A protein surface that mixes charged side chains, nonpolar rings and exposed backbone poses a problem of compensation. Covering the rings releases water and generally favors association, but each polar group that loses its water needs a new partner. The site considered here, on the abasic site processing protein from Actinomycetes, is such a surface, built mostly from loops.

The target sequence is: MCGRYANTKSGEELGRYFEADEVDDVAMPASWNIAPTQQVPIVVDRLSKTDPDEVPPSRLVTSARWSLVPRWATELTSKYPTFNARSETVSEKRTFSGALVRSRALLPADGYYEWHTVTGADGKPVKTPHYIHDPVEGELSFAGLYSWWRPPVADGQEPVPWMLTATILTRAASGPAASIHDRAPVMLPRELVDEWLDPTVEGDQALVDAMVAESEAVLERLELHPVAPLRGDGPHLIEPLAR

The starting design, a minibinder of 94 residues, is: NFFYDDFEGLSPEELKEFFKKMDDLFDELEDIVKNADADDEDEFDELEDELEDKFEEKYEEIEGEFENFDEDDFPKEFYVDLFFVKIRKAYEKR

Nothing here has been assayed, and all structures and effects on binding are a model's predictions.

In the starting complex, the binder's helix 1 lies against target W72, Y80 and R94, and helix 2 meets target K79 and Y80. An acidic binder loop faces target R86 and leads into helix 4, which rests along the target loop from S78 to F83. Each variant is made from, and compared with, the best design so far, called the incumbent.

The L82V change is predicted to be about neutral for binding. In helix 4, the leucine touches target S78 and K79, whereas the shorter valine reaches only S78. Elsewhere, binder F78 loses target K79 and binder F7 picks up target Y80. Leucine's extra reach appears dispensable, but with no clear gain the starting design stays.

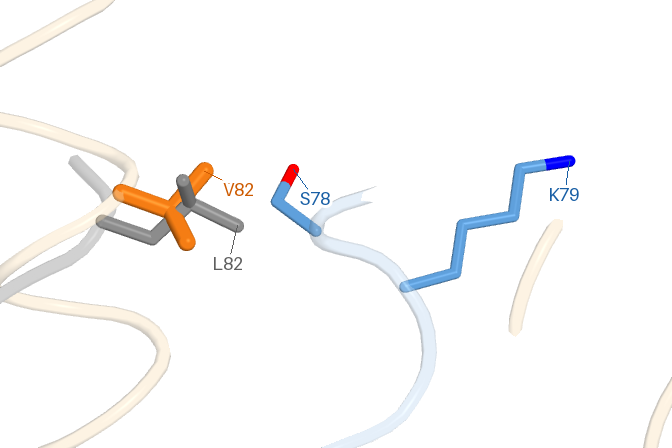
L82V beside target S78 and K79, with the old side chain in gray, the new one in orange and target residues in blue. The close-ups each come from a single predicted structure, whose polar contacts are dashed; the text goes by what most predictions agree on, which may be fewer bonds.

F2I in the binder is expected to leave affinity for the target roughly intact. The phenylalanine, in helix 1, rests on target W72 and R94, while the isoleucine meets target K79 instead. Binder F3 and D6 form new contacts with R94, which may offset this and other losses along the helix. The mutation is not kept.

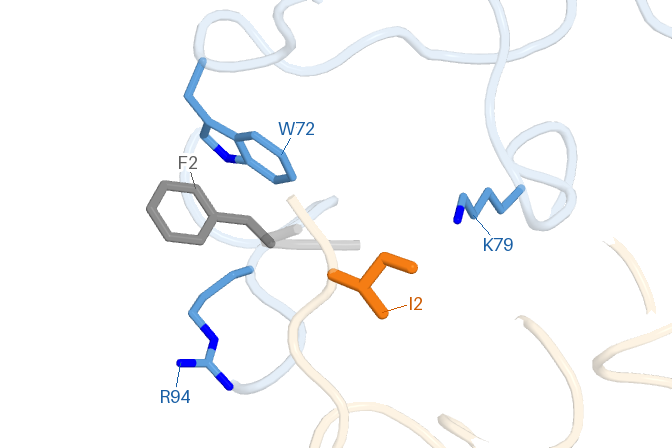
F2I with target W72, K79 and R94.

Carrying Y79H, the binder is predicted to bind worse than the incumbent. This tyrosine in helix 4 forms a hydrogen bond to the backbone of target K79. Histidine can also form hydrogen bonds, but it is shorter and may not span the gap. The variant cannot be placed reliably on the target, so that explanation is tentative.

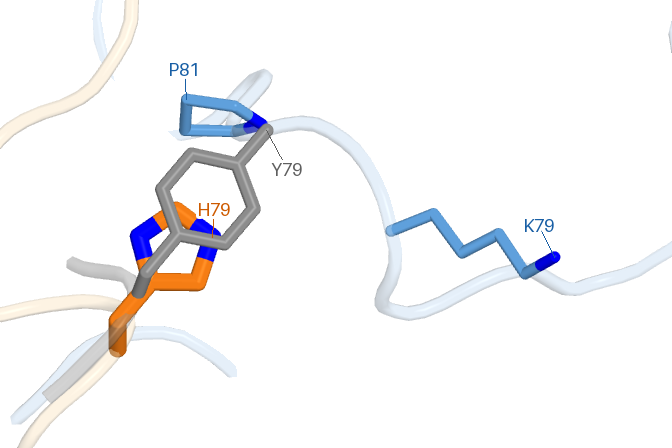
Y79H with target K79 and P81.

When introduced into this binder, F78Y greatly improves predicted binding. The phenylalanine in helix 4 sits among target P36, K79, Y80, P81 and F83. Tyrosine keeps P36, P81 and F83, gives up K79 and Y80, and settles against target S78, forming a hydrogen bond to its backbone. The likely advantage is that the ring still covers nonpolar surface while the added hydroxyl finds a polar partner. This variant becomes the incumbent.

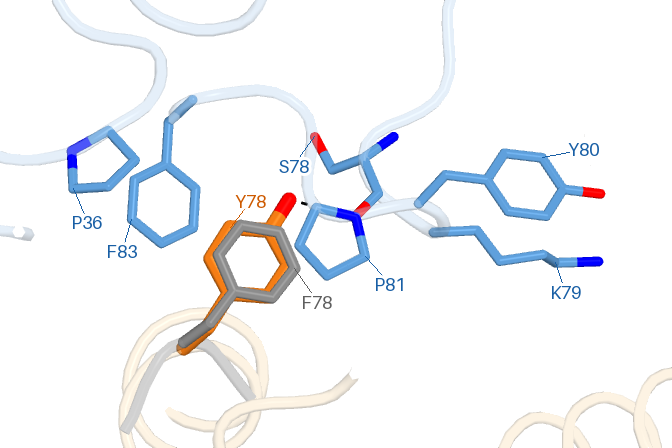
F78Y among target P36, S78, K79, Y80, P81 and F83.

Predicted affinity after F3D is sharply reduced. Binder F3, in helix 1, lies against target P70, W72, A73 and Y80. Aspartate removes the ring and offers this largely nonpolar patch a charge that is costly to strip of water. That mismatch is a plausible cause, although the variant has no dependable modelled position.

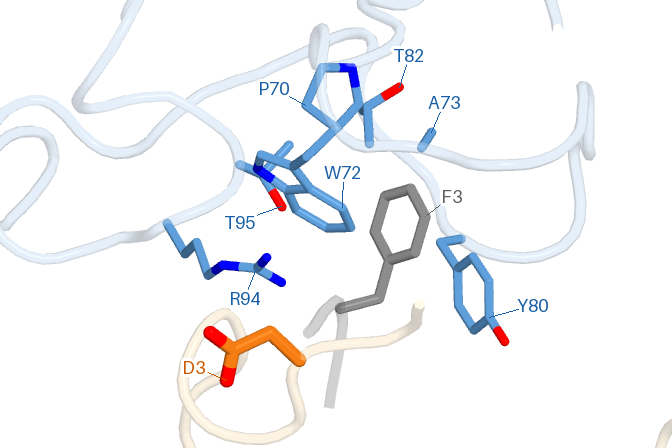
F3D near target P70, W72, A73 and Y80.

The F7Y change hurts binding in the model. The phenylalanine, in the loop after helix 1, leans on target Y80, but the tyrosine only grazes Y80 and P81. Helix 1 also loses contacts, including the hydrogen bond from binder N1 to target Y80. Here the added hydroxyl gains no steady partner and may displace the ring.

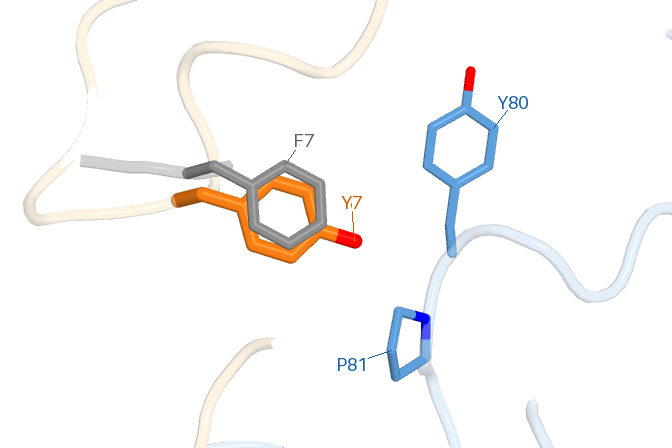
F7Y with target Y80 and P81.

D23L in the binder is expected to lower affinity for the target. From helix 2, the aspartate forms a salt bridge with target K79. Leucine makes no lasting contact with the target, so a charge pair seems to be surrendered for nothing in return.

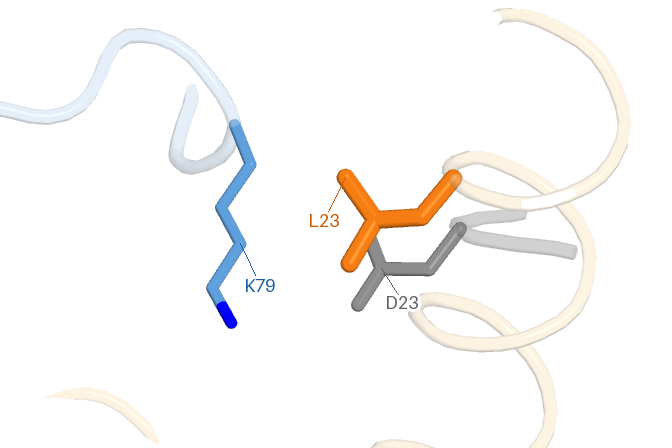
D23L with target K79.

Carrying F3V, the binder is modelled as binding worse than the incumbent. Valine gives up the ring's seat on target P70, W72, A73 and Y80, and merely brushes W72 and R94. Binder Y4 takes over P70 and W72 without rescuing the result. Nonpolar character alone appears insufficient at position 3, where a small branched side chain cannot cover what a ring does.

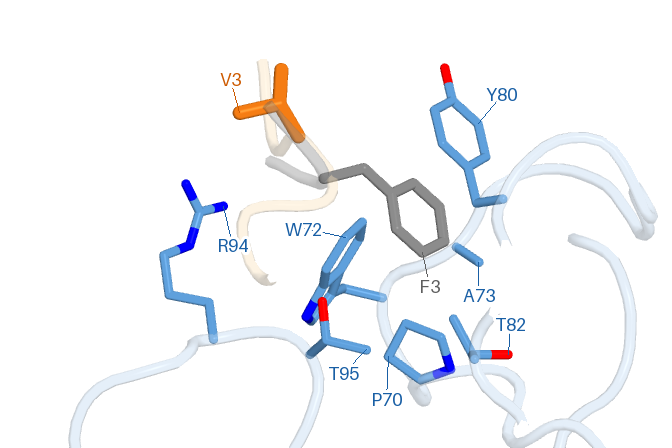
F3V near target P70, W72, A73, Y80 and R94.

When introduced into this binder, F3Y improves computed binding. Tyrosine touches the same target residues as phenylalanine, namely P70, W72, A73 and Y80, while binder D6 loses its packing against target R94. Retaining the ring fits the lesson of aspartate and valine, but no new hydrogen bond appears, and the contacts do not explain the gain. The incumbent now carries F3Y/F78Y.

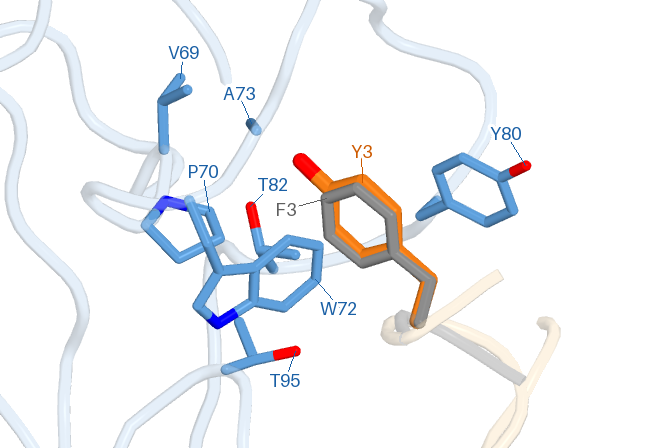
F3Y near target P70, W72, A73, Y80 and T82.

After D72M, predicted affinity is greatly reduced. The aspartate, in the binder's acidic loop, pairs with target R86 but also lies near the like charge of target D182. Methionine removes attraction and repulsion together, and no trustworthy arrangement of the complex emerges. The carboxylate is probably worth more than the repulsion costs.

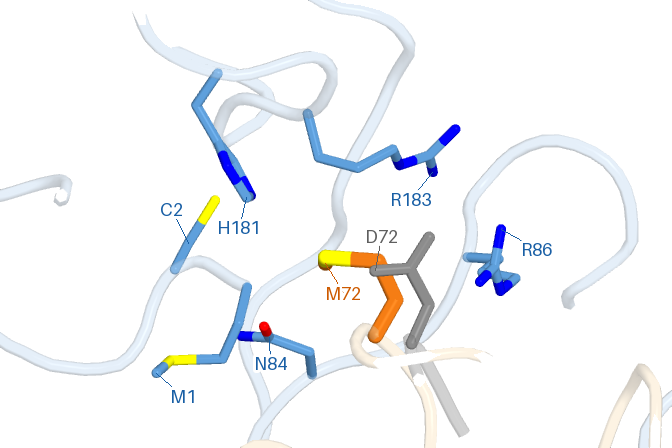
D72M near target M1, R86, H181 and R183.

The Y79F change is predicted to hurt binding severely. The ring still meets target P81, but the hydrogen bond to the backbone of target K79 is gone, and binder Y78 and L82 no longer press against target S78. Since only a hydroxyl is removed, this comparison isolates its value. Together with Y79H, it suggests that the position needs a hydrogen-bonding group held at tyrosine's length.

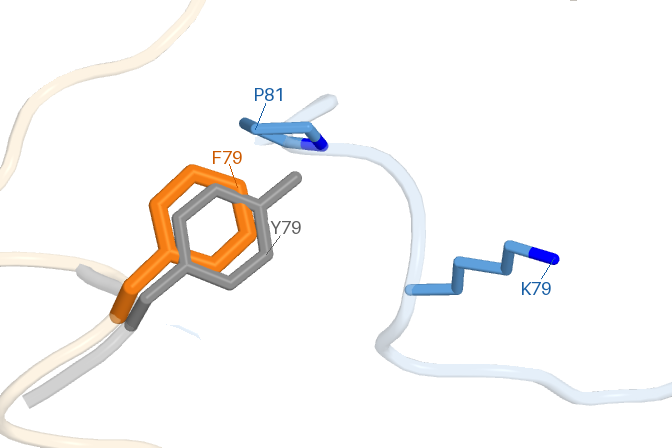
Y79F with target K79 and P81.

Y59H in the binder is expected to lower affinity. Neither residue at this helix 3 position stays in contact with the target, and the only interface change is renewed packing of binder D6 against target R94. The contacts leave the loss unexplained, though an effect on the binder's own fold is possible.

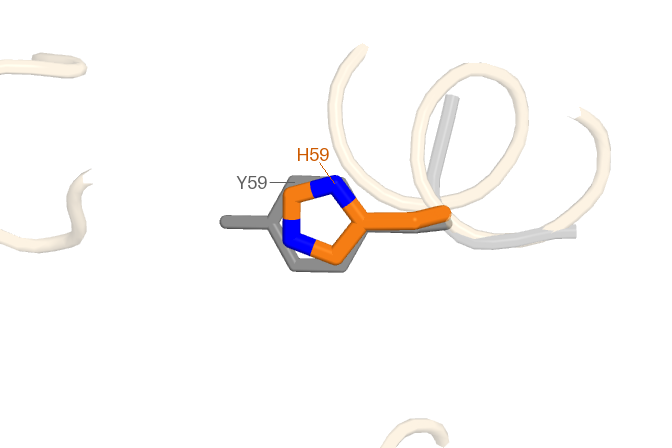
Y59H, with no target residue close enough to be drawn.

Carrying the reversion Y78F, the binder is predicted to bind far worse than the incumbent. Phenylalanine retains target P36, S78, P81 and F83 and even adds K79 and Y80, but it cannot supply the hydrogen bond to the S78 backbone. Broader packing apparently does not replace that bond, so Y78 stays.

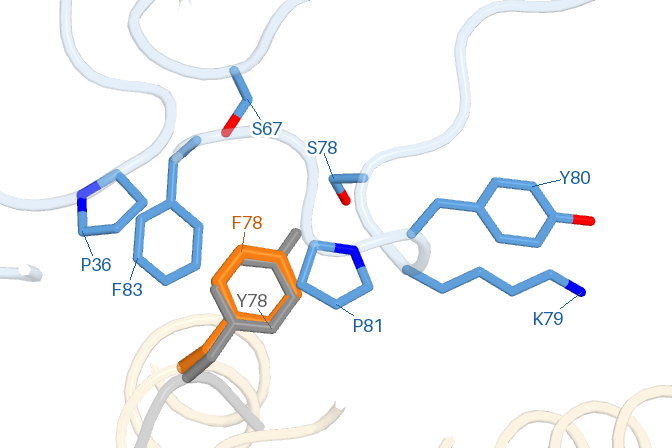
Y78F among target P36, S78, K79, Y80, P81 and F83.

When introduced into this binder, E77Q improves predicted binding. In the incumbent, this helix 4 glutamate forms a salt bridge with target K127, whereas glutamine only skims target R4. Binder E71 takes over K127 and binder D72 gains a hydrogen bond to target H181, although helix 1 loses some packing against target A73 and R94. Removing a charge from a crowded acidic region may let the neighboring loop settle more favorably. The incumbent becomes F3Y/E77Q/F78Y.

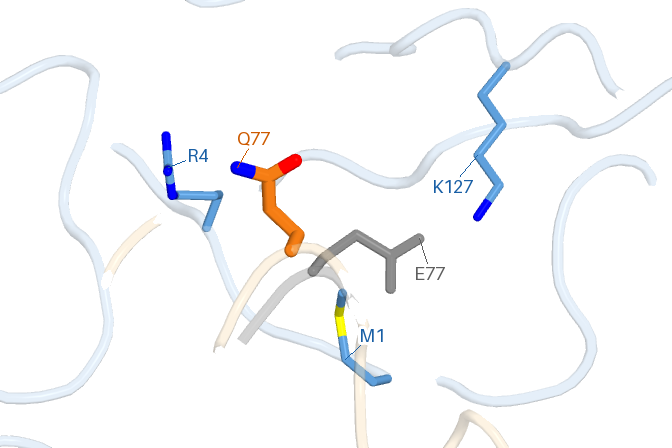
E77Q with target M1, R4 and K127.

Computed affinity after F2D is reduced. The ring lies against target W72 and R94, but aspartate scarcely reaches either and forms no salt bridge with the arginine. Binder D72 also loses its bond to target H181. Given that isoleucine is tolerated in the starting design, position 2 seems to need nonpolar bulk, though not necessarily a ring.

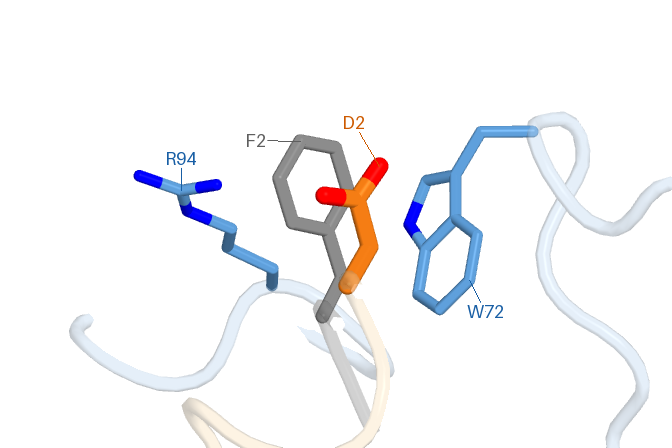
F2D with target W72 and R94.

The D49Y change hurts modelled binding. Neither aspartate nor tyrosine engages the target steadily from this position in helix 3. The sole difference at the interface, added packing of binder D5 against target R94, does not account for the decline.

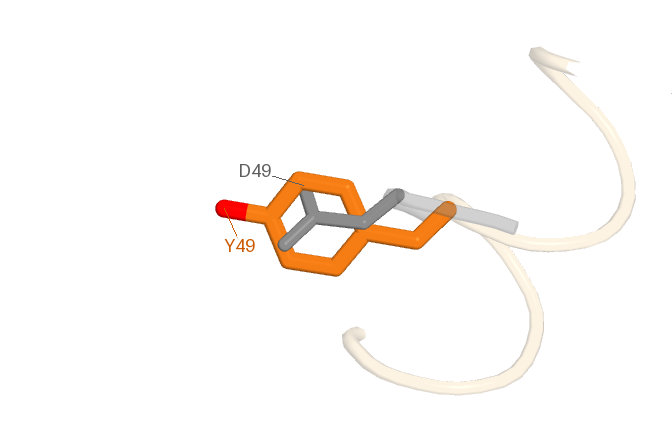
D49Y, with no target residue near enough to show.

D5Y in the binder is expected to lower affinity for the target. The aspartate in helix 1 makes a salt bridge with target R94 and, through its backbone, a hydrogen bond to target K93. Tyrosine instead lies against target P70, W72, Y80, T82 and T95, while binder F2 loses W72 and R94 and binder N1 loses its bond to Y80. The new ring appears to shift the helix at the expense of interactions already in place.

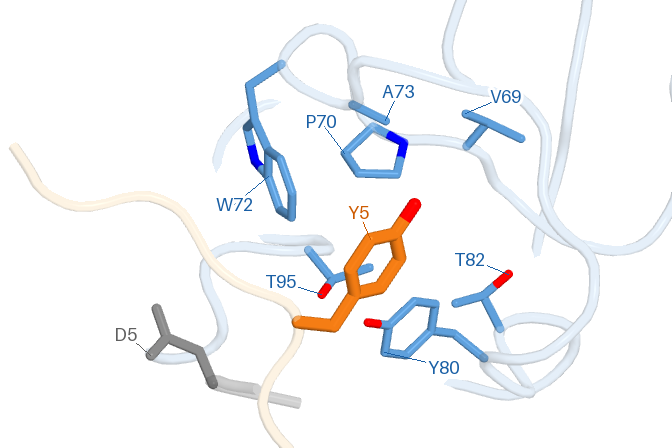
D5Y near target P70, W72, Y80, T82 and T95, with the old binder laid onto the new pose.

Carrying Y4D, the binder is predicted to bind worse than the incumbent. The tyrosine in helix 1 has only a glancing contact with target Y80, and aspartate holds none. Yet binder N1, D23 and D72 lose their polar links to target Y80, K79 and H181, respectively. The tyrosine may therefore help position other parts of the binder, and it is retained.

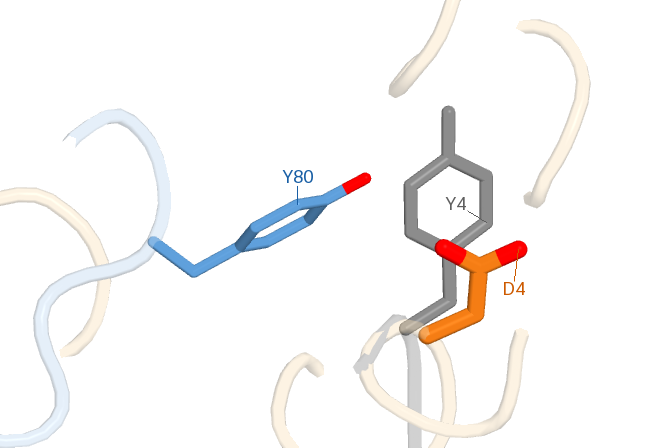
Y4D with target Y80.

The best design overall is F3Y/E77Q/F78Y. It is predicted to bind far better than the starting design, and its interface is modelled with confidence.

Its sequence is: NFYYDDFEGLSPEELKEFFKKMDDLFDELEDIVKNADADDEDEFDELEDELEDKFEEKYEEIEGEFENFDEDDFPKQYYVDLFFVKIRKAYEKR

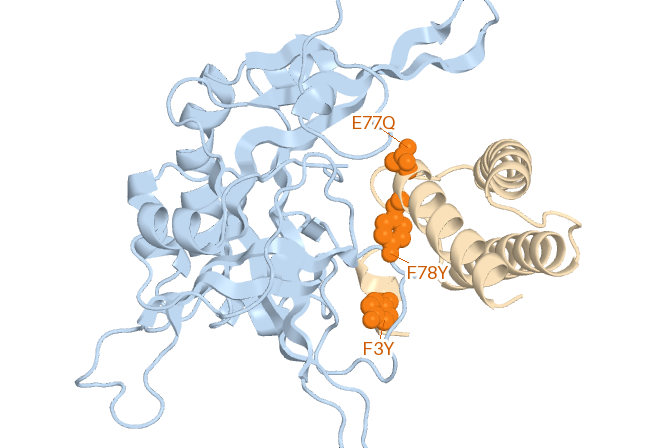
The whole final complex, with the target in pale blue, the binder in pale orange and the side chains that differ from the start as orange spheres.

For this target, the predictions favor aromatic rings on the nonpolar patches, supported by well-placed polar groups. Binder positions 78 and 79 both call for tyrosine, with rings against target P81 and hydroxyls reaching the backbone of target S78 and K79. Binder position 3 calls for a ring against target P70, W72 and Y80, tyrosine being the best tried. Position 2 accepts phenylalanine or isoleucine, and position 7 prefers phenylalanine to tyrosine.

Around these residues, the predictions favor aspartate at binder positions 5 and 23, opposite target R94 and K79, and at 72, near target M1 and H181. Neutral glutamine is preferred to glutamate at 77. They argue against removing either hydroxyl at 78 and 79, putting aspartate at positions 2 to 4, and trading the paired aspartates for larger uncharged side chains. They also favor keeping binder D49 and Y59, since a residue with no steady target contact is not necessarily free to change.